# Side-chain changes in a minibinder for bacterioferritin

The target was bacterioferritin from Brucella melitensis biotype 1.

Target sequence: MKGEPKVIERLNDALFLELGAVNQYWLHYRLLNDWGYTRLAKKEREESIEEMHHADKLINRIIFFEGFPNLQTVSPLRIGQNVKEVLEADLKGEYDARASYKESREICDKLGDYVSKQLFDELLADEEGHIDFLETQLDLLAKIGEERYGQLNAAPADEAE

Starting binder sequence: SLAEELEREIERRYDPIIKVIISWYRRGGLSSFTIDKKDLKPGDPMYKVYEGFVDLVPLEFEWYFQLEKERQ

Backbone model:
Amino acid sequence: MKGEPKVIERLNDALFLELGAVNQYWLHYRLLNDWGYTRLAKKEREESIEEMHHADKLINRIIFFEGFPNLQTVSPLRIGQNVKEVLEADLKGEYDARASYKESREICDKLGDYVSKQLFDELLADEEGHIDFLETQLDLLAKIGEERYGQLNAAPADEAE
Amino acid sequence: SLAEELEREIERRYDPIIKVIISWYRRGGLSSFTIDKKDLKPGDPMYKVYEGFVDLVPLEFEWYFQLEKERQ
Repeated sequence: MKGEPKVIERLNDALFLELGAVNQYWLHYRLLNDWGYTRLAKKEREESIEEMHHADKLINRIIFFEGFPNLQTVSPLRIGQNVKEVLEADLKGEYDARASYKESREICDKLGDYVSKQLFDELLADEEGHIDFLETQLDLLAKIGEERYGQLNAAPADEAE
Repeated sequence: SLAEELEREIERRYDPIIKVIISWYRRGGLSSFTIDKKDLKPGDPMYKVYEGFVDLVPLEFEWYFQLEKERQ
């Protein structure tokens, strides 16, 4: 089916953001593991996989429209130097995605593409869930401090894998 | 499993990227360090890091599809 050129553009803009997020979350997973925060690292790895799922949905819609998915570029990666900065960098990326998907759903609505609008609404809801998690973690970190927050996210030395 | 083998290859490609980033942090860099293509030139160390992320995309999708298949 031929899709609206503007909708295909917005789907590729979303794909650009999702591919950046895939790598940002995977990189943060690797850094958190290196720092010993293996519980939070597991969460970051799971988020990277979820962003791959989002990217797959966007690619399938672009292909359905006989468009060309752009896999040759990724959005800027924001990399934290510590746990607080990791959470802050992830949160900023989620707000950027939220703003983009909010705009994209409006474009789809105006053009009468309700299936692409629904896709952006689903991604938008998932991003708001990520924002809620990250904001909750940053609030907790602020209340108990970085050392105690780190203890909650480190595995005990005797814990078997 | 094939998904585990693909993940190990992803990790192997990430190892040099992690080393570059850790080296960068030892210089007392900015909070929230950003890797953005528009700020990079082909001679910059971070340009190769950015290319590494782009080059990983096909392998990341191959891994994702195998991971989803094994969950079924």

All structures and effects on binding described here were predicted computationally, and none was measured.

## 1. E7I, D36F, Y64Q

In the starting binder, the first parent, E7 lay against target W26 and formed a salt bridge with R45. D36 touched target P76, while Y64 contacted target M52, H53 and D56, hydrogen-bonding to H53.

The mutations were predicted to weaken binding greatly and were dropped. The candidate had no reliable bound arrangement, so contacts could not show which change mattered.

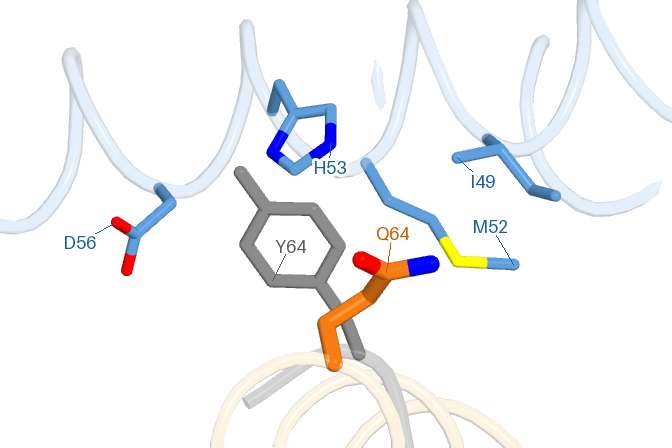
Y64Q near target I49, M52, H53 and D56, with the old side chain gray, the new one orange and target residues blue. Each close-up shows one of several predicted models, with close polar atoms joined by dashes; a bond that most other predictions lack is treated as absent in the text.

## 2. G29T, I35W, W63L

Binder G29 grazed target Q81, I35 paired its backbone with target L77 and touched I79, and W63 rested on target W26 and I49.

This candidate was expected to be a much weaker binder, and the parent stayed. T29 made no lasting contact, W35 lay along target S75 to L77 without the backbone pairing, and L63 lost target I49. Disrupted strand pairing and reduced packing were both plausible causes.

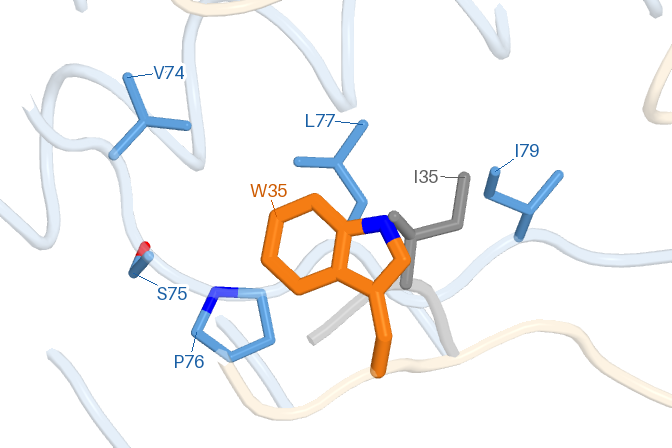
I35W beside target S75, P76, L77 and I79.

## 3. F33E, I35M, F65K

Binder strand residues F33 and I35 made backbone hydrogen bonds to target I79 and L77, respectively. F65, in the second helix, touched target D56.

The set was predicted to diminish binding and was not kept. Strand pairing survived and K65 formed a salt bridge with target D56, but E33 sat near target E85. Repulsion between these acids may have contributed.

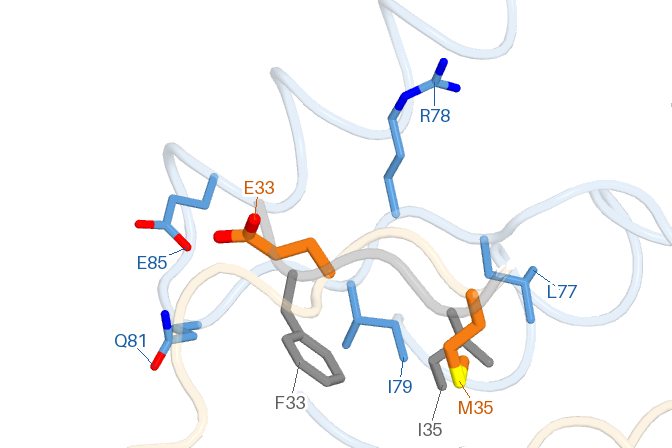
F33E and I35M with target L77, R78, I79 and E85.

## 4. D15V, Y50T

Binder D15 formed a salt bridge with target R30. Y50 hydrogen-bonded to target T73 and the V74 backbone, and also leaned on V74.

A much weaker binder was predicted, leaving the parent in place. Neither new residue held a steady target contact, probably because valine lacked the charge and threonine the reach. Their separate costs remained unknown.

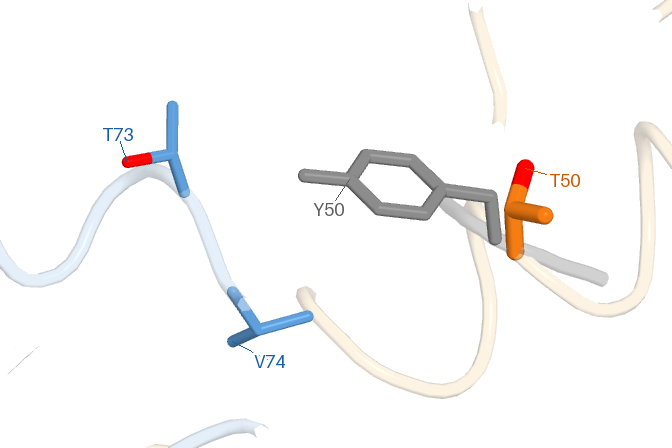
Y50T near target T73 and V74.

## 5. E11N, F33Y, V57I

E11, in the binder's first helix, formed a salt bridge with target R30. F33 paired with and lay against target I79, and V57 touched target L19 and L71.

These mutations were predicted to strengthen binding, and the candidate became the parent. N11 exchanged the salt bridge for hydrogen bonds to target W26 and R30. Y33 retained the backbone pairing, and I57 kept valine's partners. The new hydrogen bonds offered a plausible explanation, although no mutation was tested alone.

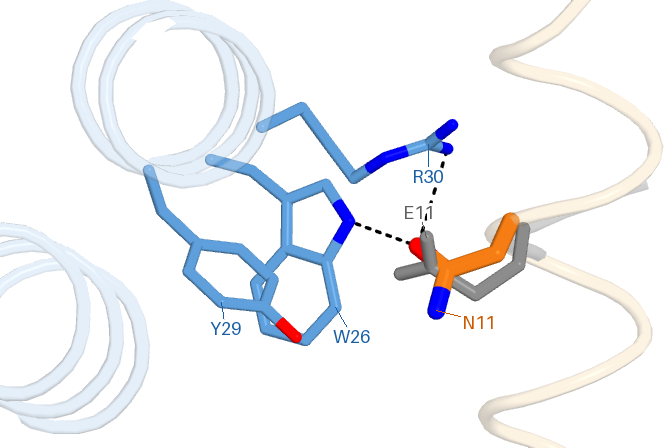
E11N beside target W26, Y29 and R30.

## 6. E7R, F61Y, F65K

Binder E7 contacted target W26 and R45, F61 sat among target L19, M52, A55 and I59, and F65 touched target D56.

The combination was predicted to diminish binding sharply and was discarded. No dependable complex emerged. Arginine might have repelled target R45, or a hydroxyl might have suited the nonpolar patch poorly. F65K had also appeared in an earlier predicted loss.

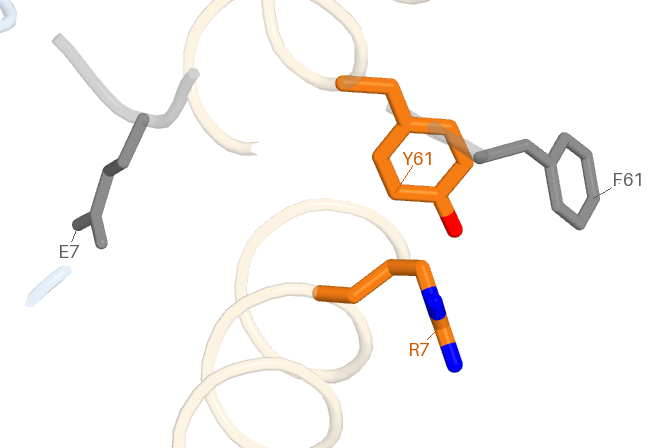
F61Y and E7R, with the parent overlaid on the candidate's pose and no target residue near enough to draw.

## 7. F53L, F61L, Y64F

Along the binder's second helix, F53 touched target N23 and L77, and F61 occupied the patch around target L19. Y64 contacted target I49, M52, H53 and D56, with a hydrogen bond to H53.

Predicted binding was essentially unchanged, so the parent stayed. L53 kept both partners, whereas L61 only brushed target I59 and L71. F64 preserved tyrosine's packing without its hydrogen bond, suggesting that the hydroxyl was dispensable.

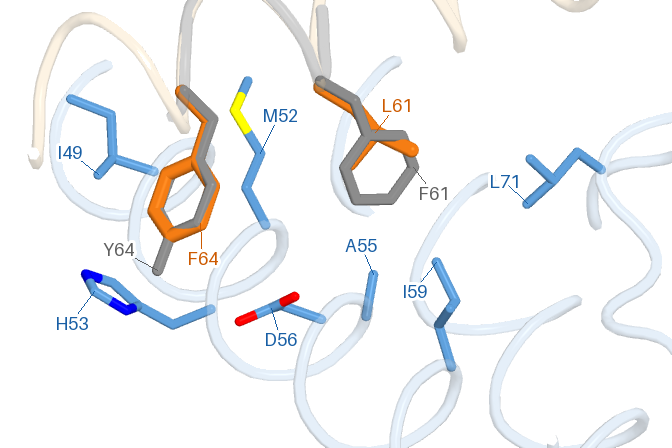
Y64F and F61L among target M52, H53, D56, I59 and L71.

## 8. F53L, Y64L

Leucine again replaced binder F53, beside target N23 and L77. Another replaced Y64, whose ring lay along the target helix from I49 to D56.

This candidate was expected to be a far weaker binder and was set aside. It could not be placed confidently on the target. Because candidate 7 had tolerated F53L, loss of the aromatic ring at 64 was the likelier cause.

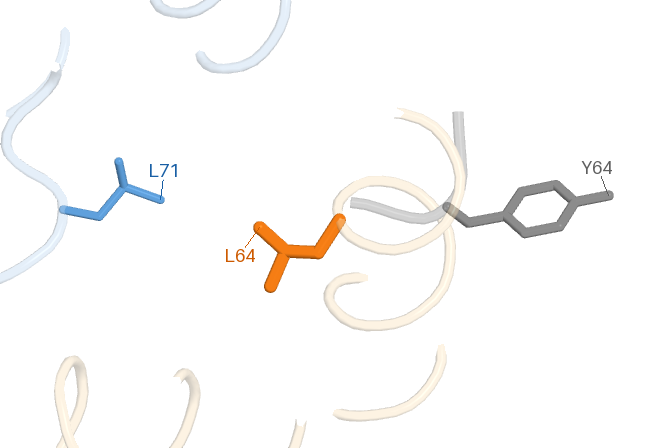
Y64L and target L71, with the parent superimposed on the candidate's pose.

## 9. Y25M, F53L, E60M

Binder Y25 touched target I79 and Q81 and hydrogen-bonded to the I79 backbone. F53 met target N23 and L77, and E60 touched target M52.

The mutations were predicted to leave binding about level and were not adopted. M25 kept the packing without the hydrogen bond, L53 kept its partners, and M60 additionally reached target V22 and W26. Extra nonpolar contact may have offset lost hydrogen bonds, including that from binder Y50 to target T73.

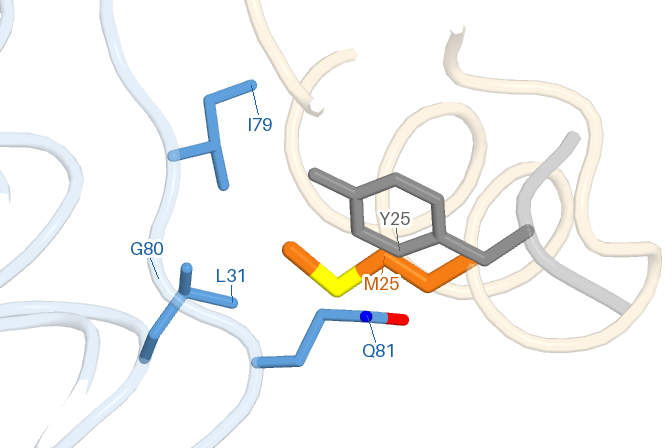
Y25M near target L31, I79, G80 and Q81.

## 10. I18W, V54L, Y64M

Binder I18 rested on target L27 and R30, V54 on target Q72, and Y64 on the target helix around H53.

The changes were predicted to weaken binding greatly, and the parent remained. W18 touched target L27, L31 and D34, and L54 spanned target Q72 to V74. M64 lost target I49 and the H53 hydrogen bond. Ring loss at 64 was again a suspect, though bulky W18 may also have disturbed the first helix, where binder N11, Y14 and I21 lost contacts.

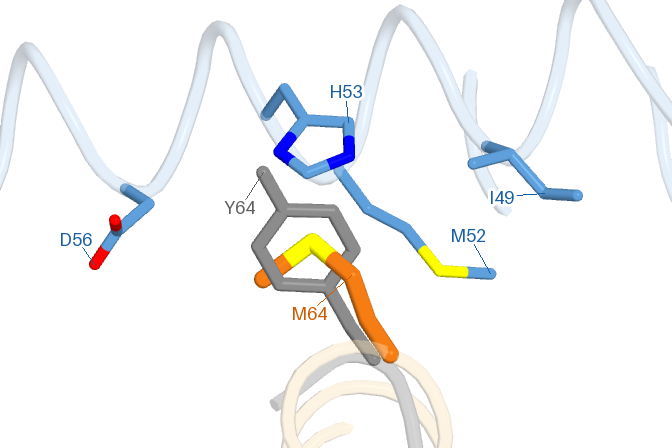
Y64M with target I49, M52, H53 and D56.

## 11. N11Y, Y33N, W63Y

Binder N11 hydrogen-bonded to target W26 and R30, Y33 paired with the target I79 backbone, and W63 touched target W26 and I49.

This candidate was expected to bind about as well as the parent, which was retained. Y11 still touched target R30 but lost the side-chain hydrogen bonds. N33 added a hydrogen bond to target E85, and Y63 added one to target R45 while reaching M52. Gains and losses may have balanced.

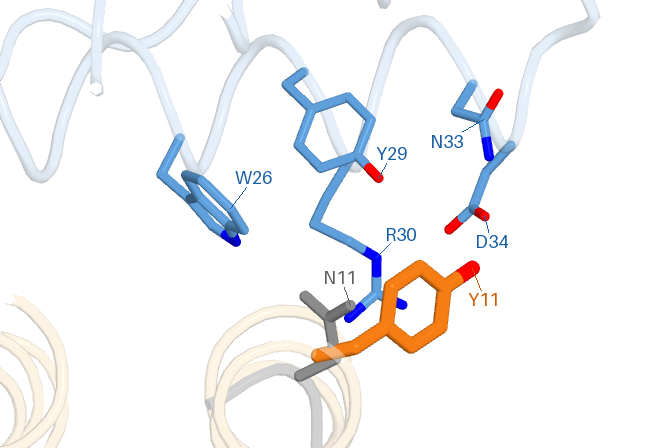
N11Y beside target W26, Y29, R30 and D34.

## 12. T34V, E60Q, F61L

Binder T34 skimmed target P76 to R78, E60 touched target M52, and F61 contacted target L19, M52, A55 and I59.

Little change in binding was predicted, and nothing was carried forward. V34 remained peripheral, Q60 added a hydrogen bond to target N23, and L61 settled against target L71. As in candidate 7, the ring at 61 appeared replaceable despite its extensive packing.

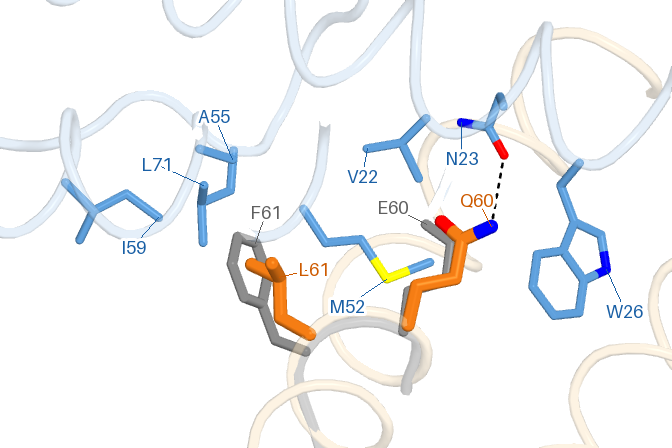
F61L and E60Q among target N23, M52, A55, I59 and L71.

## 13. Y25M, F53L, W63F

In the parent, Y25 contacted target I79 and Q81, F53 met target N23 and L77, and W63 lay against target W26 and I49.

The set was predicted neither to boost nor to diminish binding appreciably, so the parent stood. M25 retained only target Q81, L53 kept its partners, and F63 added target M52 to tryptophan's contacts. A smaller aromatic ring seemed sufficient at 63.

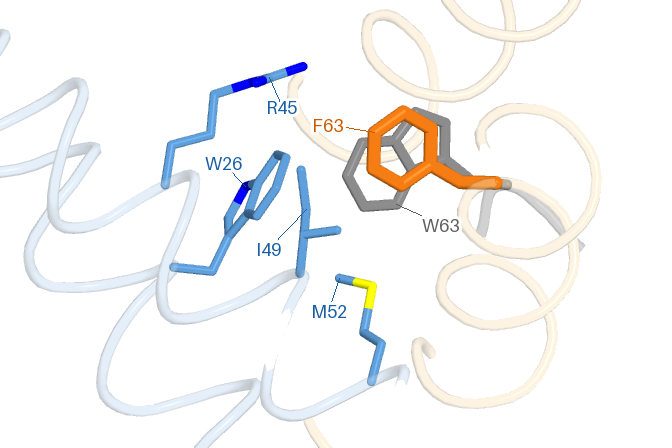
W63F with target W26, R45, I49 and M52.

## 14. Y14I, I21Y, Y25M

In the binder's first helix, Y14 hydrogen-bonded to target N23 and touched W26 and L27. I21 contacted target L27 and I79, and Y25 met target I79 and Q81.

A binder of similar strength was predicted, and the parent was kept. I14 retained only target W26, Y21 only target I79, and M25 a glancing contact with target Q81. New contacts from binder Y33 to target I79 and E85 may have compensated, but the tolerance was not clearly explained.

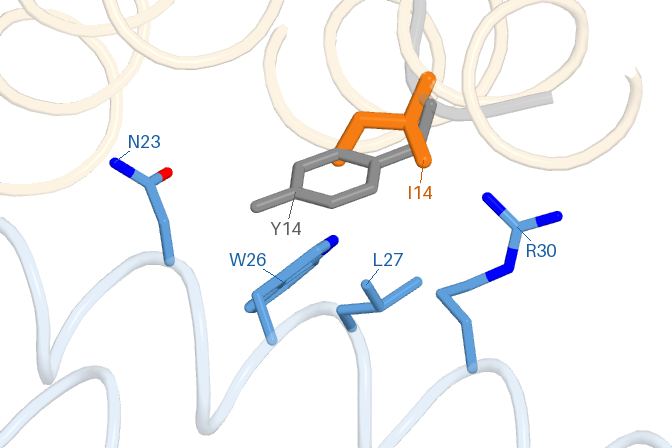
Y14I near target N23, W26, L27 and R30.

## 15. I22Y, W63F

Binder I22, in the first helix, had no persistent target contact, while W63 touched target W26 and I49.

The pair was predicted to boost binding and gave the new parent. Y22 lay against target L31 and hydrogen-bonded to D34 and W35, while F63 again added target M52. Since W63F had appeared in a neutral combination, Y22 was the likelier contributor, with a ring for the nonpolar surface and a hydroxyl for its polar neighbors. It was not tested alone, however.

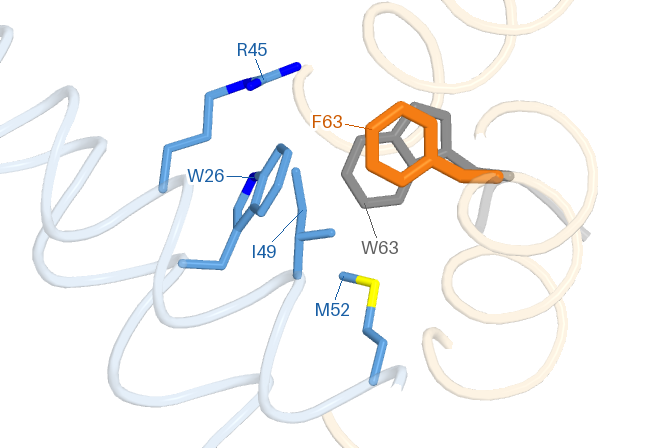
W63F beside target W26, R45, I49 and M52.

## 16. Y25M, T34V, D39K

In this parent, Y25 touched target Q81 and hydrogen-bonded to the G80 backbone. T34 grazed target P76 to R78, and binder loop residue D39 had no steady target partner.

This candidate was expected to be a slightly stronger binder and became the parent. M25 kept target Q81 without the hydrogen bond, V34 remained marginal, and K39 made no stable contact. The contacts did not explain the small gain.

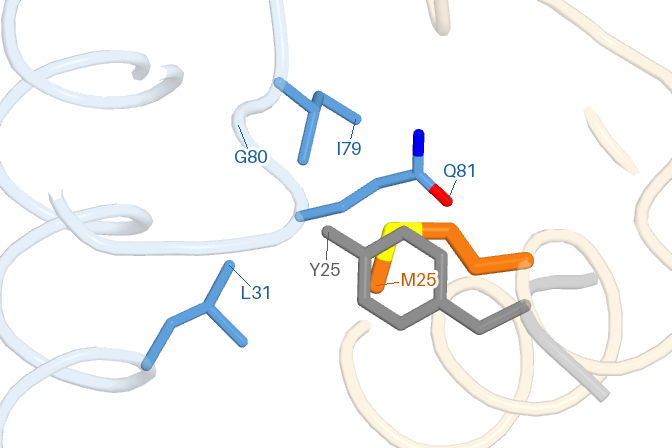
Y25M with target L31, I79, G80 and Q81.

## 17. I17L, L67Y

Binder I17 made no sustained target contact, and L67, late in the second helix, touched target I49.

Predicted binding stayed about the same, and neither mutation was kept. L17 remained uninvolved and Y67 still touched target I49, so the larger side chain apparently added little.

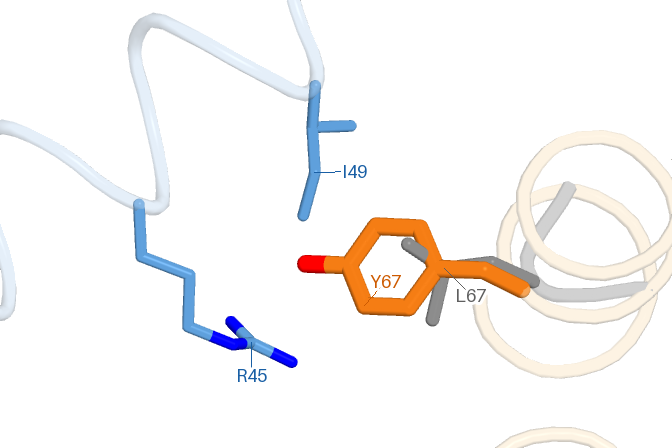
L67Y near target R45 and I49.

## The final design and what the predictions favor

Candidate 16 was the best design, expected to be a much stronger binder than the start. It carried E11N, I22Y, Y25M, F33Y, T34V, D39K, V57I and W63F.

Final sequence: SLAEELEREINRRYDPIIKVIYSWMRRGGLSSYVIDKKKLKPGDPMYKVYEGFVDLIPLEFEFYFQLEKERQ

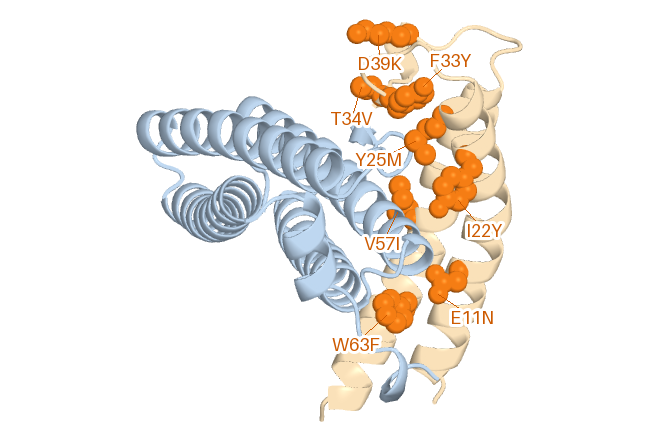
The final complex, with the target pale blue, the binder pale orange and side chains differing from the start as orange spheres.

On the binder's first helix, the predictions favored hydrogen-bonding side chains amid nonpolar packing: N11 facing target W26 and R30, and Y22 reaching target L31, D34 and W35. They also favored keeping acidic D15 beside target R30 and the second helix's Y50 beside target T73 and V74, though these were only changed together.

On the binder's strand, they favored backbone pairing from positions 33 and 35 to target I79 and L77. Position 33 accepted uncharged aromatic or polar residues, while isoleucine was the safest choice at 35.

On the second helix, the clearest preference was an aromatic ring at 64 against target M52, H53 and D56. Every candidate without it was predicted to bind far more weakly. Position 63 accepted tryptophan, tyrosine or phenylalanine against target W26 and I49, while 53 and 61 tolerated leucine.

With the caution that mutations always came in groups, the predictions argued against nonaromatic residues at 63 or 64, tryptophan at 35, an acid at 33 near target E85, and the combinations that replaced binder E7 or introduced K65.